# Minibinder mutations against a peptidyl-prolyl isomerase

The target was the peptidyl-prolyl cis-trans isomerase of Desulforamulus ferrireducens.

Target sequence: MAIDLNKQYIAEINTNLGTFKIKLLASQTPVTVNNFVFLAKNNFYDGVKFHRVIKGFMIQTGDPTGTGAGGPGYTFQDELPPVLPYDTGIVAMANSGPNTNGSQFFICNGEGAKALNNNPNYTVFGQVIEGMEVVQKISATPVQKNKFGELSSPIEDIYIESITIKEE

Starting binder sequence: MEIEQLSEEQFEELVEKNKEFVEEFKRKSQPLDGQFVVTSEGNSYFIRMGAEGEVQIAKIIDKNFDPKKHKAKKI

Here is the predicted structure of the unmutated complex.
Amino acid sequence: MAIDLNKQYIAEINTNLGTFKIKLLASQTPVTVNNFVFLAKNNFYDGVKFHRVIKGFMIQTGDPTGTGAGGPGYTFQDELPPVLPYDTGIVAMANSGPNTNGSQFFICNGEGAKALNNNPNYTVFGQVIEGMEVVQKISATPVQKNKFGELSSPIEDIYIESITIKEE
Amino acid sequence: MEIEQLSEEQFEELVEKNKEFVEEFKRKSQPLDGQFVVTSEGNSYFIRMGAEGEVQIAKIIDKNFDPKKHKAKKI
Repeated sequence: MAIDLNKQYIAEINTNLGTFKIKLLASQTPVTVNNFVFLAKNNFYDGVKFHRVIKGFMIQTGDPTGTGAGGPGYTFQDELPPVLPYDTGIVAMANSGPNTNGSQFFICNGEGAKALNNNPNYTVFGQVIEGMEVVQKISATPVQKNKFGELSSPIEDIYIESITIKEE
Repeated sequence: MEIEQLSEEQFEELVEKNKEFVEEFKRKSQPLDGQFVVTSEGNSYFIRMGAEGEVQIAKIIDKNFDPKKHKAKKI
């Protein structure tokens, strides 16, 4: 296990548009936080793009391929129901159905994310505690249509430079 | 993998032909669910939910794509 459940963990996400900090909910979602910390400490997220950006909804990252279909080569169980409702600043795992968490996660950036509370199937494992303005700067990037015709693909790449895990 | 965006006409035709499936997909799926593979009349497609509750579909045109290896659902 990469974490001590009696400690607080802060993830400092350094991007090419700035830095924000996520409080990781280690005691409430230990499996998910352990996976995230493991991947972050192994530089899995270095250079990974925010491949899907929707202002007023969420920004999504964590796919090393940048296509929306990639992950770490394994899946793991959900930790549900979510410990917090989906709302601006909430960090949760994207998935492909029950118990298919890998490495992709999203950060809610507006009121549109509240619709997810109608069917709350994504593990909430963190909350932005600092640098929400950086999240919103990422959210406001000019986007183009992706392969589905959705206006969500950043025209200029936005990516994670590094993630630093801090204990408190 | 080779993927083609559908025209409005191609999209509307595919949805109309598969109306029951699309309505059920909209009820069961959410925007952060991943993409799924479906087949219709010998063609393969990715399908998912968009942020505003709209169904999104893209055509798979890769000659080497095998829908059976991707758990494709025939519609």

Every verdict on binding here, like every structure, came from prediction rather than measurement.

## The binder's loops and the strands beside target F148

Trial 1, I3K with Q30R, was predicted to weaken binding relative to the starting design, which remained the parent. Both positions lay in binder loops. I3 had rested against target K147, while Q30 had touched target N119 and Y122 and hydrogen-bonded to the N119 backbone. A lysine beside K147 may have been repelled, and arginine may have been too long for glutamine's site, but the variant could not be placed reliably.

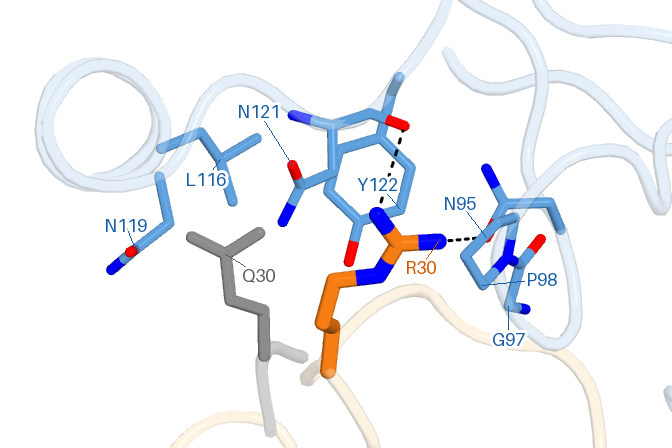
Q30R near target L116, N119 and Y122, with the old side chain in gray, the new one in orange and target residues in blue. The close-ups each come from a single predicted structure, whose polar contacts are dashed; a bond that most other predictions lack is treated as absent in the text.

In trial 2, Q30R with P31M also ranked worse. Binder P31 had lain against target F57, with its backbone hydrogen-bonded to target R52. Methionine lacks the ring that restrains proline's backbone, so the loop may have loosened. No dependable pose emerged, and Q30R, though common to both trials, was never tested alone.

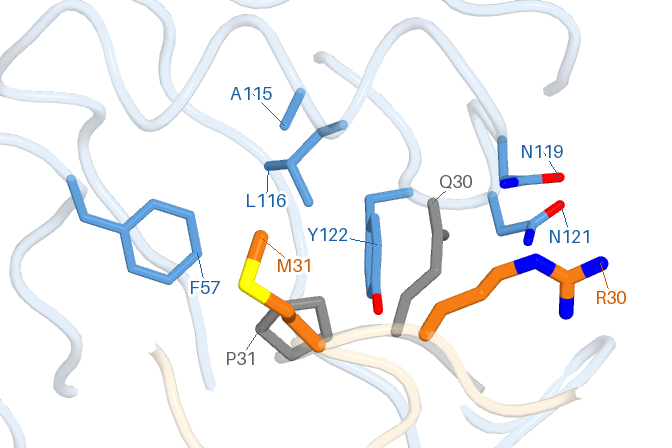
Q30R and P31M beside target F57, L116, N119 and Y122.

Predicted affinity fell in trial 3, which combined R48Q and A58Q. Binder R48, on strand 2, had formed a salt bridge with target E150 and touched target F148 and R52, despite sharing the latter's charge. A58, on strand 3, had also met F148. The new contacts were uncertain, but losing the salt bridge may have outweighed any relief from repulsion, or glutamine may have crowded position 58.

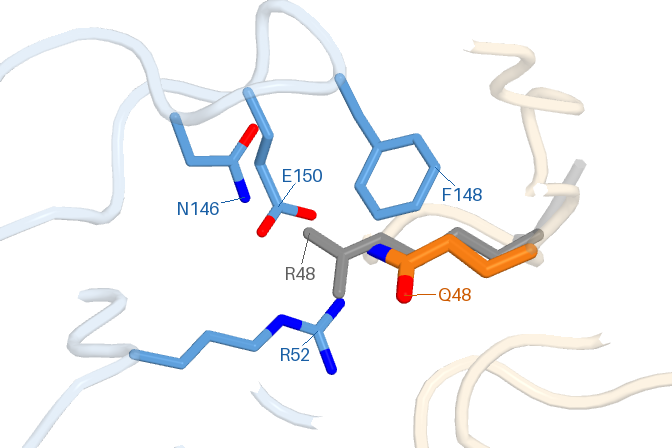
R48Q among target R52, F148 and E150.

Trial 4, Q5E with H70K, was predicted to strengthen binding and became the parent. Binder loop residue 5 traded a contact with target G149 for one with target K147, while loop residue 70 had no consistent partner before or after. Glutamate beside lysine is chemically reasonable, but no salt bridge was modelled, and the contacts did not clearly explain the gain.

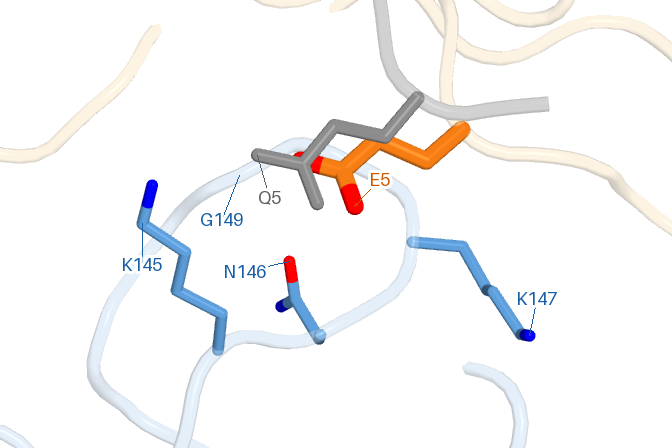
Q5E near target K145, K147 and G149.

F46H and A51P, in trial 5, were together predicted to be deleterious. Binder F46, on strand 2, had leaned on target F148, and loop residue A51 on target I54 and F57. The more polar histidine may have been a poorer partner for a phenyl ring, while proline would have constrained the loop. Without a reliable structure, this trial could not separate the two effects.

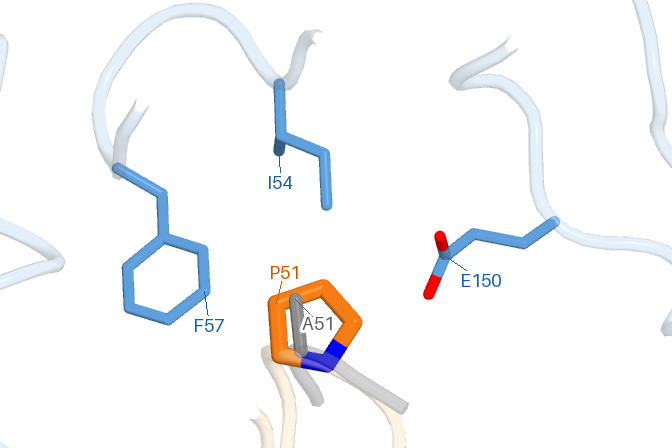
A51P beside target I54, F57 and E150.

Trial 6 paired Q30N with M49Q and was predicted to destabilize the complex. Asparagine keeps glutamine's amide on a shorter arm, so it may have fallen short of the target N119 backbone. Binder M49, on strand 2, had only grazed target R52, although a polar replacement could have disturbed the binder's own packing. The variant's placement was too uncertain to check either idea.

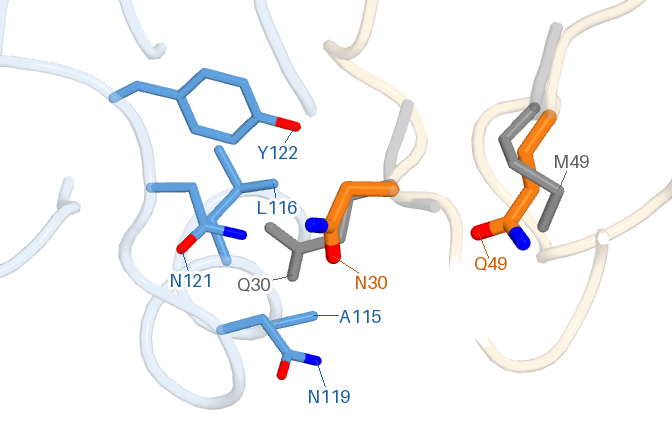
Q30N and M49Q, with target L116, N119 and Y122.

With F46H and K71N, trial 7 ranked worse than the parent and gave no trustworthy pose. Binder K71, in a loop, had made no lasting target contact, whereas F46 had met target F148. This second decline with F46H suggested that the site preferred phenylalanine's nonpolar ring, though the mutation was never isolated.

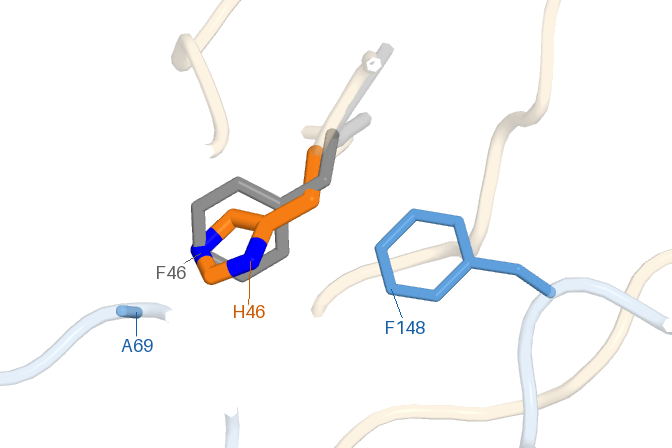
F46H near target A69 and F148.

## The hydrophobic pocket and its rim

Trial 8, L32E with Q56M, was predicted to weaken binding greatly. Binder L32, on strand 1, had nestled among target F57, M58, F106, L116 and Y122, with its backbone hydrogen-bonded to target N95 and Y122. Burying a carboxylate among such nonpolar side chains is usually costly, because little there replaces its water. On strand 3, binder Q56 had touched target F148 and hydrogen-bonded to target E150, a bond methionine cannot donate. Either change could have mattered, and no clear binding mode emerged.

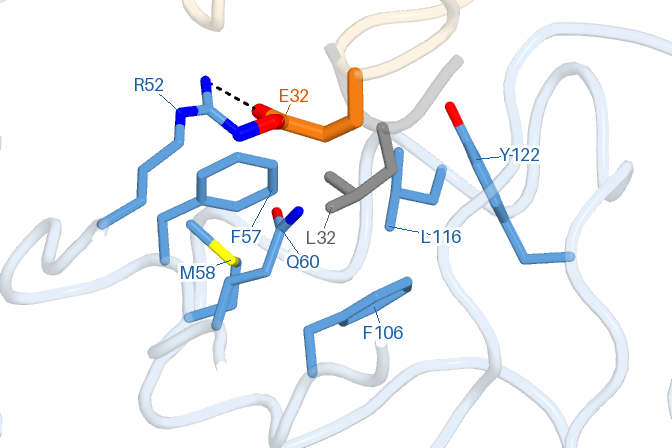
L32E among target F57, M58, F106, L116 and Y122.

Predicted affinity fell steeply with D33E and R48A in trial 9. Binder D33, on strand 1, had hydrogen-bonded to target Y122 through both backbone and side chain, a geometry that an extra methylene could have upset. Alanine at 48 could offer neither the salt bridge to target E150 nor arginine's long surface against target F148. The new interface was unresolved, but the result agreed with trial 3 in suggesting that R48 was useful.

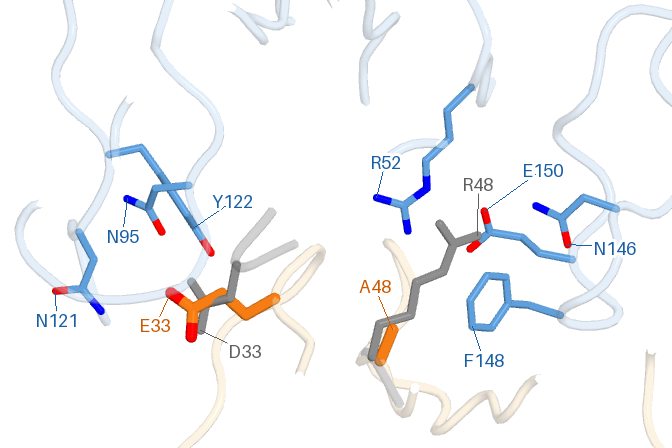
D33E and R48A laid onto the parent's pose, near target R52, Y122, F148 and E150.

Trial 10 combined G34S with A51P, and predicted affinity rose sharply, making this variant the parent. On strand 1, binder G34 had made a backbone-to-backbone hydrogen bond with target N95; serine bonded to that backbone through its side chain instead. Binder P51 kept alanine's contact with target I54 but exchanged target F57 for E150.

The interface also shifted elsewhere. Binder M1 reached target A69 and binder I3 reached target T67 and F148, while the backbone hydrogen bonds from binder P31 to target R52 and from binder L32 to target N95 disappeared. Both mutations restrict backbone freedom, so they may have held the binder in a better-fitting shape, but neither could be credited alone. A51P had also been part of trial 5, a reminder that an unfavorable pair need not condemn both members.

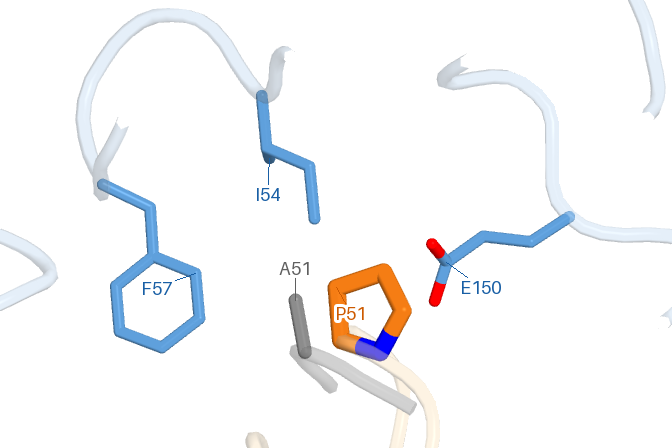
A51P with target I54, F57 and E150 around it.

## Along the target's K147–E150 and A69 loops

Trial 11, Q56D with K69L, ranked far worse. Binder Q56 had lain against target F148 and hydrogen-bonded to target E150, while loop residue K69 had merely brushed target T75. The variant could not be positioned with confidence, but aspartate was the likelier cause, since it would have put a shorter, negative side chain where a donor had faced E150.

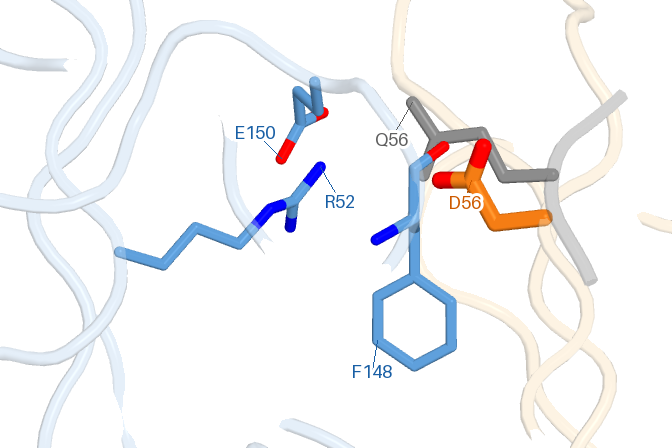
Q56D near target R52, F148 and E150.

In trial 12, E5S and Q56I were predicted to destabilize the complex severely. Serine offered less reach toward target K147, and isoleucine had no polar group for target E150. Their actual contacts could not be determined. Methionine, aspartate and isoleucine at binder position 56 had all accompanied large declines, consistent with a need for glutamine's hydrogen bond, though each came with a second mutation.

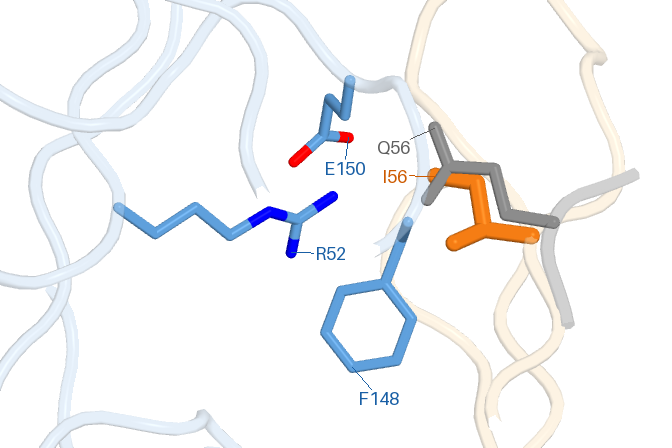
Q56I beside target R52, F148 and E150.

E5Q with I60L, in trial 13, was predicted to be neutral, and the parent was kept. Binder Q5 touched target K147 as glutamate had. On strand 3, L60 made glancing contact with target A69 where I60 had had no steady partner, and binder M1 picked up target T65. Unless the two mutations offset each other, the negative charge at position 5 contributed little in this parent.

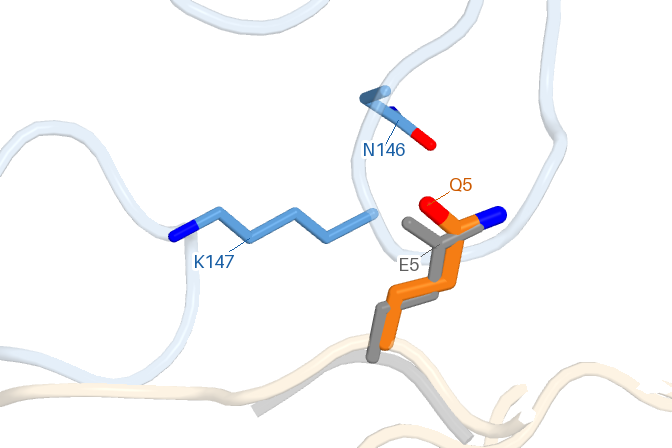
E5Q next to target N146 and K147.

Trial 14 introduced A58V and K70W, which were predicted to be strongly deleterious. Binder A58 had sat against target F148, and in this parent K70 hydrogen-bonded to the backbone of target A69. Valine may have been too bulky, as glutamine may have been in trial 3, while a rigid indole would poorly mimic lysine's flexible amine. No credible pose was available to distinguish these possibilities.

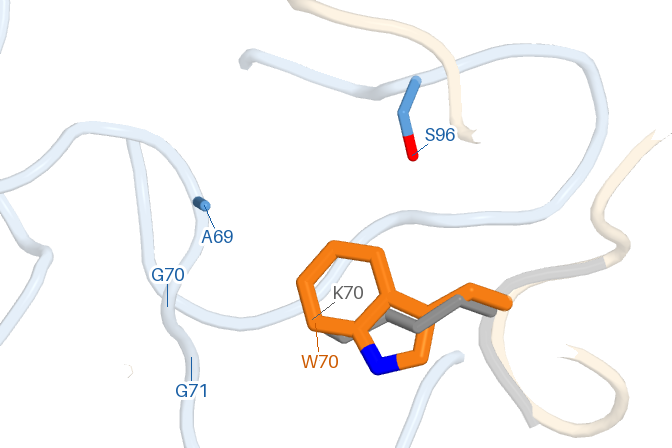
K70W laid onto the parent's pose, near target A69, G70, G71 and S96.

Predicted affinity dropped a long way in trial 15, with I57N and I60M. Of these strand 3 residues, I57 had only skimmed target F148 and I60 had lacked a persistent target contact, so the parent's interface did not explain the decline, and the variant's was uncertain. Isoleucine favors strands and packs well in protein cores, so replacing both may have undermined the binder's fold.

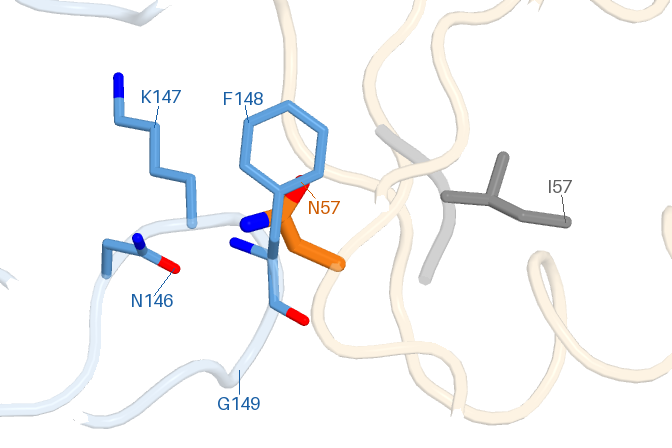
I57N overlaid on the parent's pose, beside target K147, F148 and G149.

Trial 16, F36L with K70Y, was predicted to weaken binding substantially. Binder F36, on strand 1, had covered target A69 and S96, and K70 had bonded to the A69 backbone; neither replacement held a steady contact. Binder S34 gained a contact with target S96, but M1 left target A69, and I3 lost target T67 and its backbone hydrogen bond to target K147. The pair seemed to have loosened a whole edge of the interface, though each mutation's share was unknown.

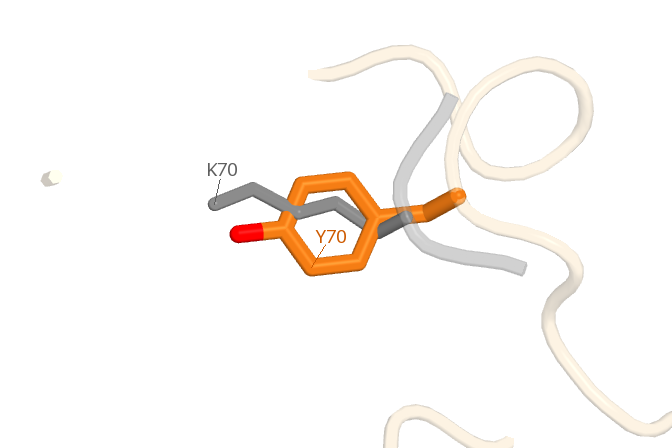
K70Y, with the parent binder laid onto the variant's pose.

With E5K and P51A, trial 17 ranked far worse. Binder E5 had touched target K147, where a lysine could have been repelled. Binder P51 had met target I54 and E150, and restoring alanine may have relaxed a useful loop shape. The model gave no dependable arrangement, and the pairing left proline's own contribution unsettled.

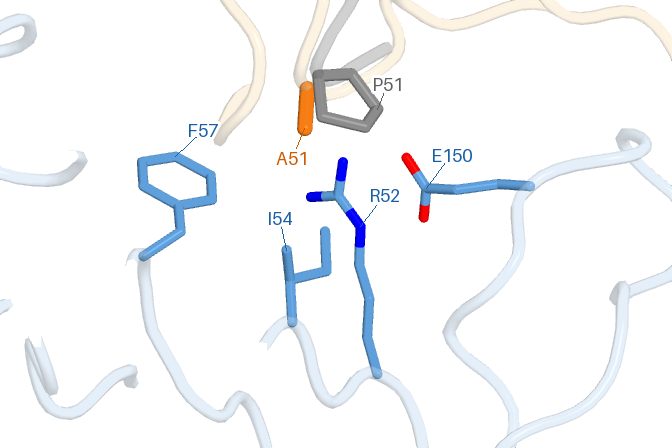
P51A among target R52, I54, F57 and E150.

## The interface as a whole

The best-ranked design came from trial 10. It carried Q5E, G34S, A51P and H70K, and its predicted affinity was far above that of the start, with a confidently modelled interface.

Final binder sequence: MEIEELSEEQFEELVEKNKEFVEEFKRKSQPLDSQFVVTSEGNSYFIRMGPEGEVQIAKIIDKNFDPKKKKAKKI

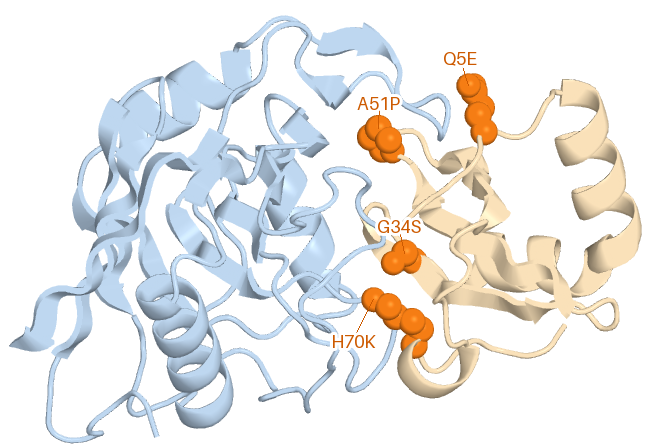
The final complex, with the target in pale blue, the binder in pale orange and side chains that differ from the start as orange spheres.

Because mutations always came in pairs, the preferences at single positions remained inferences. The predictions favored a nonpolar binder L32 in the pocket formed by target F57, M58, F106, L116 and Y122. Around it they favored binder P31 against target F57 and polar side chains of the fitting length: Q30 for the target N119 backbone, D33 for target Y122 and S34 for the target N95 backbone.

Around target F148 and E150, they favored an aromatic binder F46, a positive R48, a hydrogen-bond-donating Q56 and a small A58, with a rigid P51 beside target I54. At target A69 they favored binder F36 and K70, and at target K147, binder I3 with either glutamate or glutamine at position 5.

The predictions argued against charge in the hydrophobic pocket, lysines facing target K147, acidic or nonpolar replacements for binder Q56, extra bulk at binder position 58 and large aromatics at 70. They also cautioned against treating a hydrophobic strand residue such as binder I57 as expendable just because it hardly met the target.